# Minibinder design review: a Bifidobacterium hydrolase

The target was a putative alpha beta hydrolase from Bifidobacterium, possibly a single domain of it.

Target sequence: MWVGLSMGGYVILDIQRRHPDAVAGFAMCDTKGDADAPAQRANRVRVAETCESGHTVDPVMHFADATDADSSFKRSEAGKALFSRWIRDQRPEGVAWRQRMAAGRPDLNDQLPLVTVPAAVIGGDRDPFSPPATMRAVADAMTGTDVTYTEIADCGHFSATEHPATVAAALVDLMRRVG

Starting binder sequence: GRKKLTDEQILKIVKKVIKVMVEIIFSSEPVDLSGDDPDIPVEVIEDDNGRVATVYDKDGKPVIVVIAVL

Predicted starting complex, target first:
């Protein structure tokens, strides 16, 4: 069984493309199959260049900032501290490399209808990167299987961190369906 | 899918997977995920993208692959 988190969804969709018989179960958790628009790609390259030249993660520190649109966990002092520490602990070169990889992601949504194994789509309703409309579109595209869709109330991009019991229940259900 | 997993086995595996999903994203150091259940080994491979965790069953077959990237 394959579980994709964030950019991990692109990896498991590429496995589906290359080796469709190697997949026994499929979970898309806080992830999607879209390629970035050209403006988003250009921004990721600029962020990567700034991180490298300045030896800094400052260009991505804003992810630790929260607005009224974010989950209560992300707005909390504990959530802000967690995300701030996590980003400050990253190497600028690692951030840059991941930004360029994200900019280069192909659109793999054409693989979703080809999944015939049990599947789950799991996402938070406060996720700015994989919002409910995007996650519902992922689930709706999985026409070859009985996909479950779990939309978690008051949840941001890291659903297993924010609502571990809800994510666990969705994965238990998936594993029972895989066999 | 080749062999039926019991509900007890499923719950143990998912508990480990949740710990993997939480800890391997936010830890700055290699995470020891061997824990209290030696029958559910986890292998973590770190690359430039992030971390890939493979959760195995007692027979050494991969059950779940977790891919965690920013």

All structures and outcomes described here were predicted by computation, not measured in an experiment.

## The patch around target Trp86

Step 1 made the swap F26I, and the predicted interaction with the target suffered. In helix 1 of the binder, Phe26 had rested against the target's Leu82, Phe83, Trp86, Phe158 and Thr161. Ile26 reached only Leu82. Isoleucine is hydrophobic too, but this largely aromatic patch probably needed the length and flat face of a ring. The starting design remained the parent.

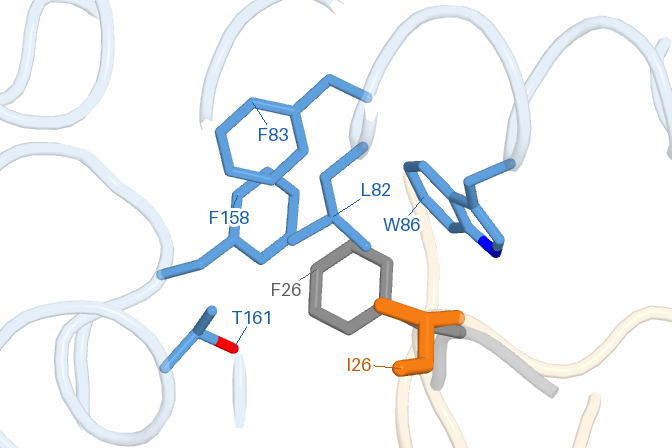
F26I beside target Leu82, Phe83, Trp86, Phe158 and Thr161, with the old side chain in gray, the new one in orange and target residues in blue. The close-ups each come from a single predicted structure, whose polar contacts are dashed; the discussion ignores those that don't recur across predictions.

Step 2 combined D7Q, I13F, F26Y and V65I, and the variant fell far short of the parent in predicted binding. It could not be placed reliably on the target, so only the old contacts offered clues. Binder Asp7 had formed a salt bridge with target Arg176, which neutral glutamine cannot do. Binder Ile13 had touched target Met175, and binder Val65 had paired with the target's first strand. Tyrosine kept a ring at position 26 but added a hydroxyl that the nonpolar patch may not have tolerated. No single swap could be blamed, and none was kept.

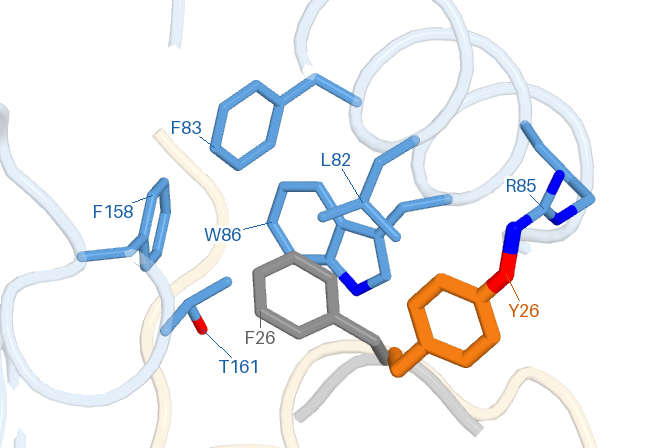
F26Y with target Leu82, Phe83, Arg85, Trp86, Phe158 and Thr161.

## The helix face and the binder's tail

Under D7N, I18F, I67M and L70Y in step 3, predicted affinity went down sharply, and no dependable binding mode emerged. In the parent's helix, Ile18 had fitted against target Pro164, Val167 and Ala168. In its strand 3, Ile67 had made backbone hydrogen bonds with target Val3 and Leu5 while touching Gly8 and Val11. Its terminal Leu70 had lain against target Trp86 and Arg98. Larger rings may have crowded these sites, methionine favors a strand less than isoleucine does, and Asn7 lacked the charge for the salt bridge. The parent stood.

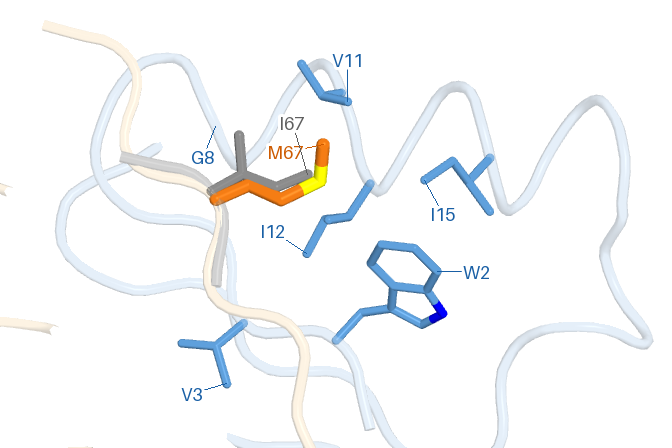
I67M with target Trp2, Val3, Gly8, Val11, Ile12 and Ile15.

I'd call step 4, with D7I, V14L, V63L and L70F, a heavy loser for predicted binding. Its position on the target was also uncertain. Binder Val14 had sat against target Ala168, Leu171 and Val172, where leucine might have fitted poorly, and binder Val63 had bonded through its backbone to target Met1. As in steps 2 and 3, the acid at binder position 7 was gone, and as in step 3, a ring replaced Leu70. Those recurring changes were suspects, but neither was tested alone. The set was dropped.

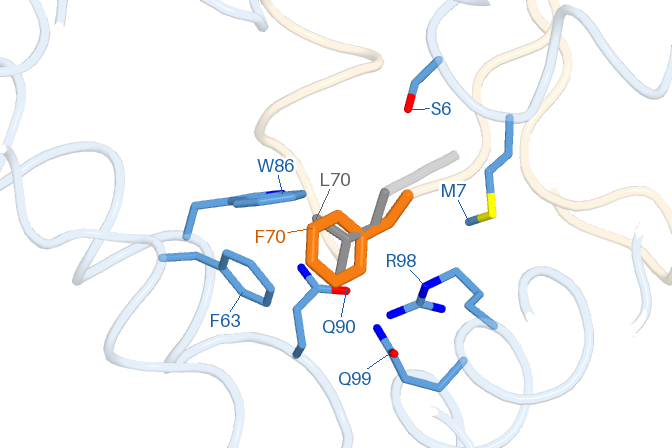
L70F with target Ser6, Met7, Phe63, Trp86, Gln90, Arg98 and Gln99.

## The paired strands

When step 5 introduced K4R and V65P, binding was predicted to weaken. Binder position 4, in a loop, only grazed target Gly179 with either side chain. Binder Val65 had made backbone hydrogen bonds with target Met1 and Val3 and leaned on Trp2, whereas Pro65 merely brushed Trp2, Val3, Gly4 and Ile12. Proline has no backbone NH to donate, so broken strand pairing was the likelier cause. Neither swap was retained.

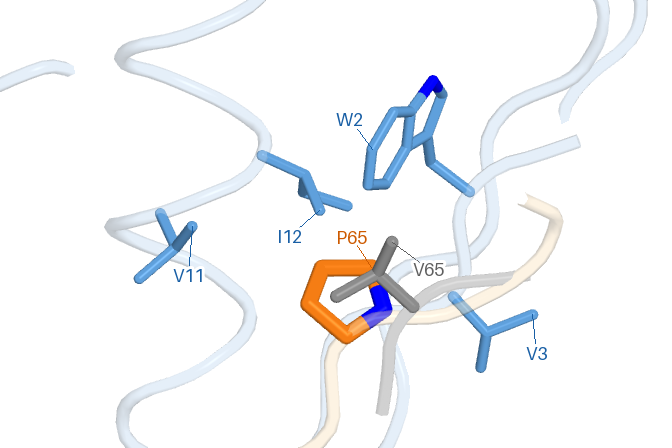
V65P with target Trp2, Val3, Val11 and Ile12, the old binder laid onto the new pose.

With S28F and V65I in step 6, the modelled interaction suffered. In the loop after the binder's helix, Ser28 had touched target Asp89, and Phe28 touched Trp86 as well. Binder Ile65 preserved valine's backbone bonds and its contact with target Trp2. Since neither position lost a partner, the contacts did not explain the decline. The parent was unchanged.

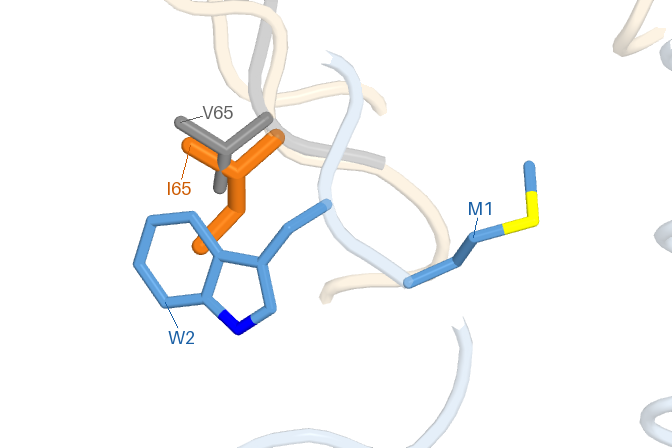
V65I with target Met1 and Trp2.

## The loop near target Trp97, and the helix

Step 7, D48H, matched the parent in predicted binding. In a binder loop, Asp48 had made only glancing contact with target Trp97 and Arg98. His48 settled against Trp97, as a flat ring can, and binder Val69 gained a backbone hydrogen bond with target Met7. These additions brought no evident advantage, and the swap was not carried forward.

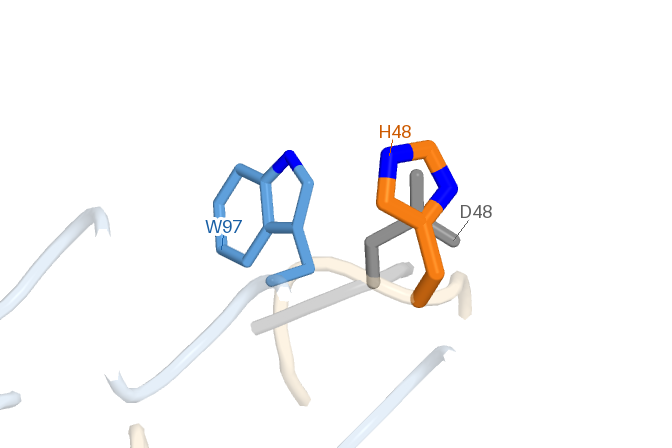
D48H with target Trp97.

Under V14I, F26A, V63H and L70K in step 8, computed affinity went down. Binder Ile14 kept valine's partners and added target Met175, while His63 kept the backbone bond to target Met1. Binder Lys70 left target Trp86, stayed against Arg98 and hydrogen bonded to Gln90. The binder shifted, bringing its Met21 onto target Val3. Its Ala26, however, hardly reached target Trp86 and lost the rest of that patch. Step 1 made the missing ring a plausible cause, though this set did not isolate it. The parent stayed.

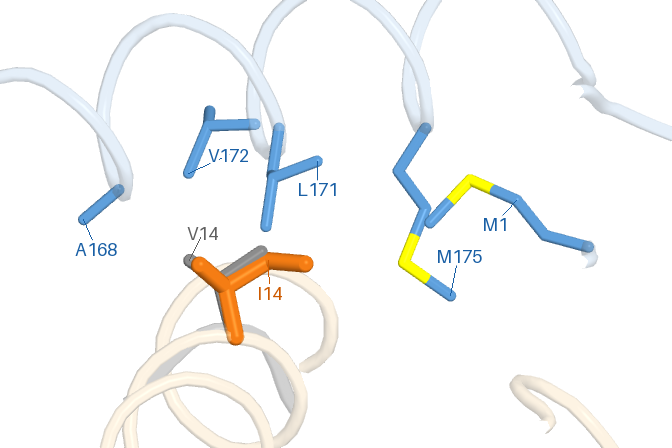
V14I with target Met1, Ala168, Leu171, Val172 and Met175.

I'd call G1P, I18L, V22P and D48P, in step 9, a severe loss for predicted binding. The complex could not be modelled with confidence. Binder Gly1 had lacked a steady partner, and binder Asp48 had been peripheral. Within the helix, however, Ile18 had met the target surface around Val167, and Val22 had touched target Ala160. Proline at position 22 would interrupt the helix's hydrogen bonding just ahead of binder Phe26, making it a reasonable but unproven suspect. All were discarded.

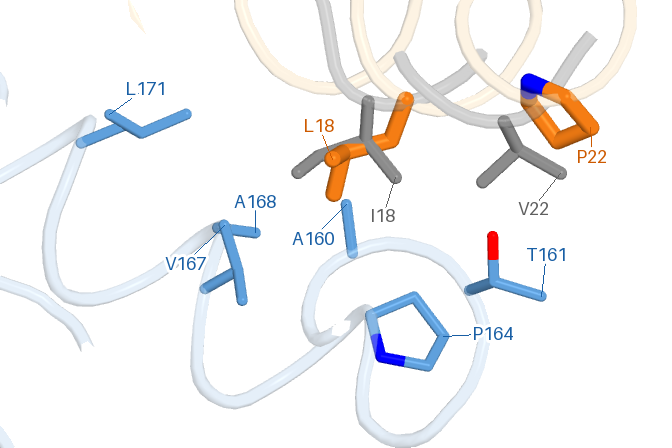
I18L and V22P with target Ala160, Thr161, Pro164, Val167, Ala168 and Leu171.

## Where helix and strand flank the target's sheet

When step 10 introduced V22Q and I64T, binding was predicted to improve. Where binder Val22 had simply touched target Ala160, Gln22 hydrogen bonded to its backbone, a job suited to a long side chain ending in an amide. Binder Thr64 kept isoleucine's contact with target Met1 but gave up Met175, while retaining the branched shape that suits a strand. Binder Leu5 picked up target Met175, and binder Met21 reached target Val3. The credit could not be divided between the swaps, and both entered the new parent.

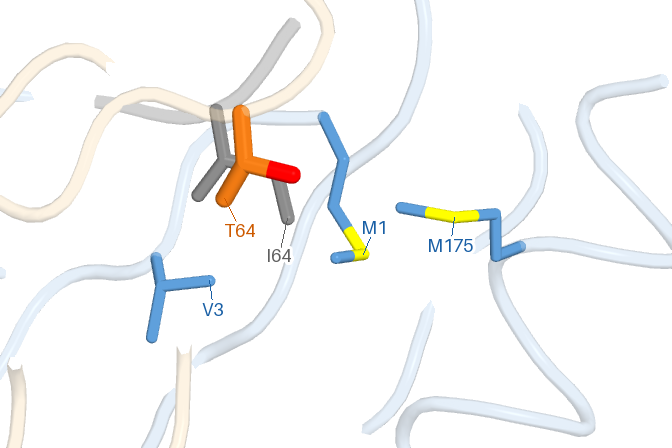
I64T with target Met1, Val3 and Met175.

Step 11 brought I13V, I25T, E46P and K61R, and the predicted interaction benefited. Binder Val13 still touched target Met175. Binder Thr25 kept the backbone bond to target Trp86 and the contact with Phe158, but lost isoleucine's packing against Leu5 and Trp86. Binder loop position 46 had no steady partner before or after. In strand 3, Lys61 had had none either, but Arg61 hydrogen bonded to the backbone of target Gly179.

Elsewhere, binder Asp48 gained a backbone bond to target Arg98, while binder Leu5, Leu11 and Met21 each shed a hydrophobic contact. Binder Pro62 now paired with target Met1, and binder Val63 lay against it. This suggested that the strand had slid by one residue, perhaps into a better fit, though no individual swap could be credited. The whole set passed into the parent.

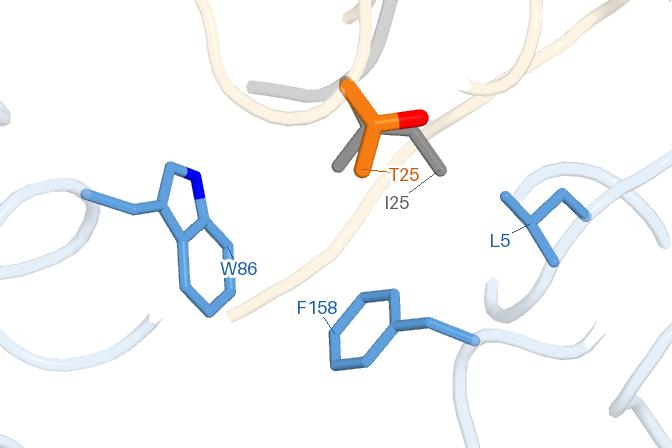
I25T with target Leu5, Trp86 and Phe158.

## The approach to target Trp97 and Met101

Step 12, G50I, outperformed the parent in predicted binding. Gly50, in a binder loop, had made no steady contact, whereas Ile50 lay against target Trp97 and Met101. Binder Leu70 also moved its backbone hydrogen bond from target Arg98 to Gln99. Here the gain belonged to one swap, most likely because a hydrophobic side chain now covered a nonpolar surface that glycine could not reach. Ile50 was carried forward.

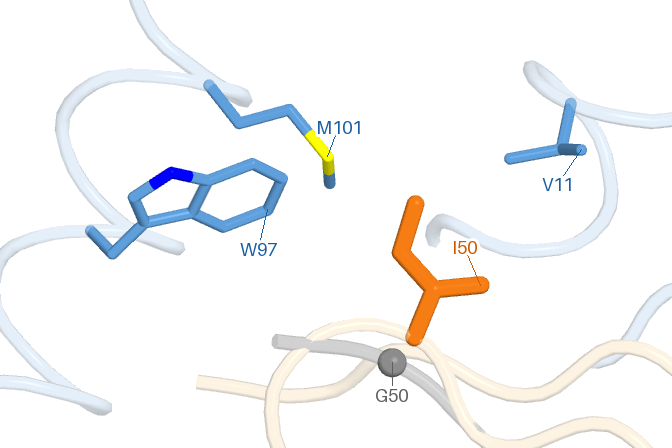
G50I with target Val11, Trp97 and Met101.

Under R51E in step 13, predicted affinity went down steeply. Neither side chain at this position in binder strand 2 touched the target steadily, yet the binder shifted. Its Ile50 lost target Met101, its Arg61 lost the bond to target Gly179, and its Pro62 no longer paired with target Met1. New contacts from binder Lys4 and Met21 evidently did not compensate. The charge reversal may have acted through the binder's own structure or longer-range electrostatics, but no direct contact explained it. The parent kept Arg51.

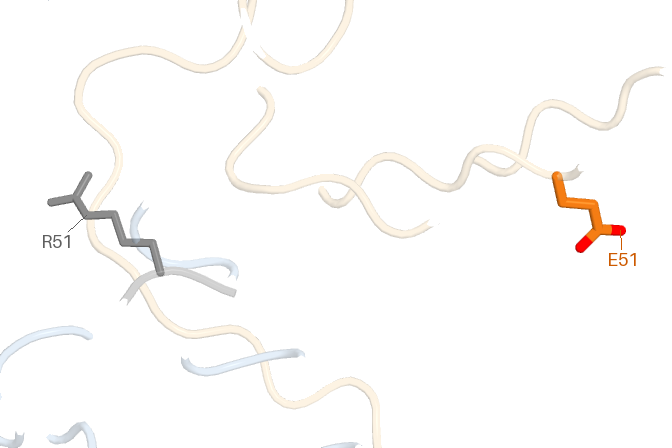
R51E, with the old binder laid onto the new pose and no target residue near enough to be drawn.

## Packing against the target's sheet

I'd call M21Q with R51L, in step 14, a loser for predicted binding. From the binder's helix, Met21 had reached target Val3, Cys29 and Ala160, while Gln21 retained only Ala160. A polar amide probably suited this hydrophobic site poorly. Binder Leu51 had no steady target partner, and binder Asn49 gained a backbone bond to target Arg98. Given step 13, losing Arg51 may also have contributed. Both swaps were dropped.

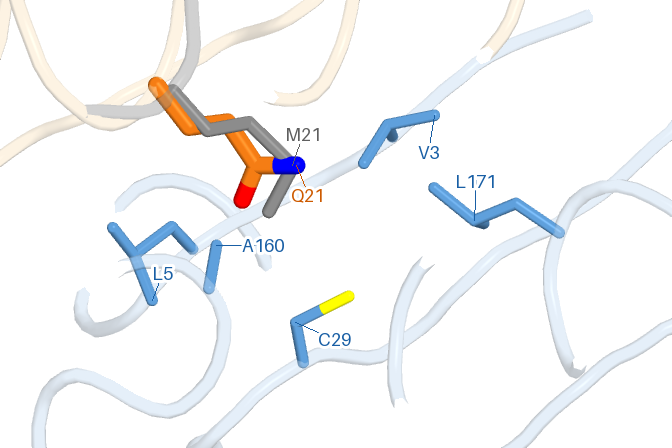
M21Q with target Val3, Leu5, Cys29, Ala160 and Leu171.

When step 15 introduced L11K, V13M, T64I and V66F, binding was predicted to weaken. Binder Lys11 met target Val172 more fully than leucine had, but put a positive charge near target Arg176. Binder Met13 kept the contact with target Met175. In the parent, Thr64 had paired with target Met1 and Val3, while Val66 had paired with Val3 and Leu5 and nestled against Trp2, Gly8, Val11 and Ile12. Both positions lost their backbone bonds, leaving Ile64 against target Met1 and Met175, and Phe66 against Val3 and Leu5.

Binder Val63 and Val65 took over the pairing with target Met1, suggesting that the strand had slid back, perhaps because phenylalanine was too bulky for valine's site. Binder Asn49 gained a hydrogen bond to target Arg98, but Met21, Thr25 and Ile50 lost their links to target Cys29, Trp86 and Met101, respectively. The causes could not be separated, and the parent stayed.

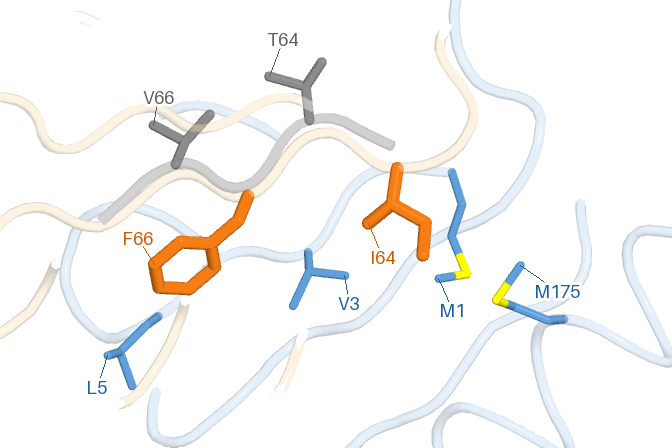
V66F and T64I with target Met1, Val3, Leu5 and Met175, the old binder laid onto the new pose.

## The resulting design

The best design came from step 12 and carried I13V, V22Q, I25T, E46P, G50I, K61R and I64T. It was predicted to bind far better than the starting design, with a confidently modelled interface.

Its sequence: GRKKLTDEQILKVVKKVIKVMQEITFSSEPVDLSGDDPDIPVEVIPDDNIRVATVYDKDGRPVTVVIAVL

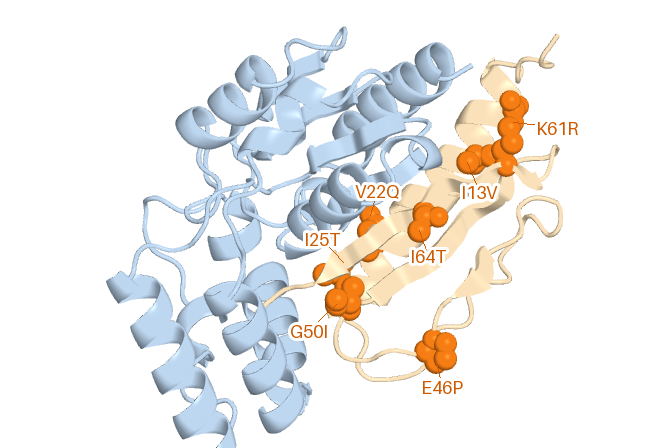
The whole final complex, with the target in pale blue, the binder in pale orange and side chains that differ from the start as orange spheres.

## What this target wants

The predictions favored a binder strand paired with target Met1 through Met7, using the backbones of binder Pro62, Thr64, Val66 and Ala68, with compact, branched side chains at 64 and 66. Alongside it, they favored a hydrophobic helix face, with binder Ile10, Val13, Val14 and Ile18 covering the target helix from Pro164 to Arg176, and Met21 reaching target Val3 and Cys29. Binder Val69 and Leu70 added nonpolar contact around target Trp86.

The clearest side-chain preferences, each tested alone, were phenylalanine at binder position 26 for the patch around target Trp86, isoleucine at 50 for target Trp97 and Met101, and arginine over glutamate at 51. The favored polar contacts, never isolated, joined binder Asp7 and Asp48 to target Arg176 and Arg91, and binder Gln22 and Arg61 to the backbones of target Ala160 and Gly179.

The predictions argued against shrinking binder Phe26 or reversing the charge at 51. More tentatively, because these swaps came in sets, they disfavored proline at 22 or 65, a polar residue at 21, bulky rings at 66 or 70, and removing the acid or adding a positive charge near target Arg176.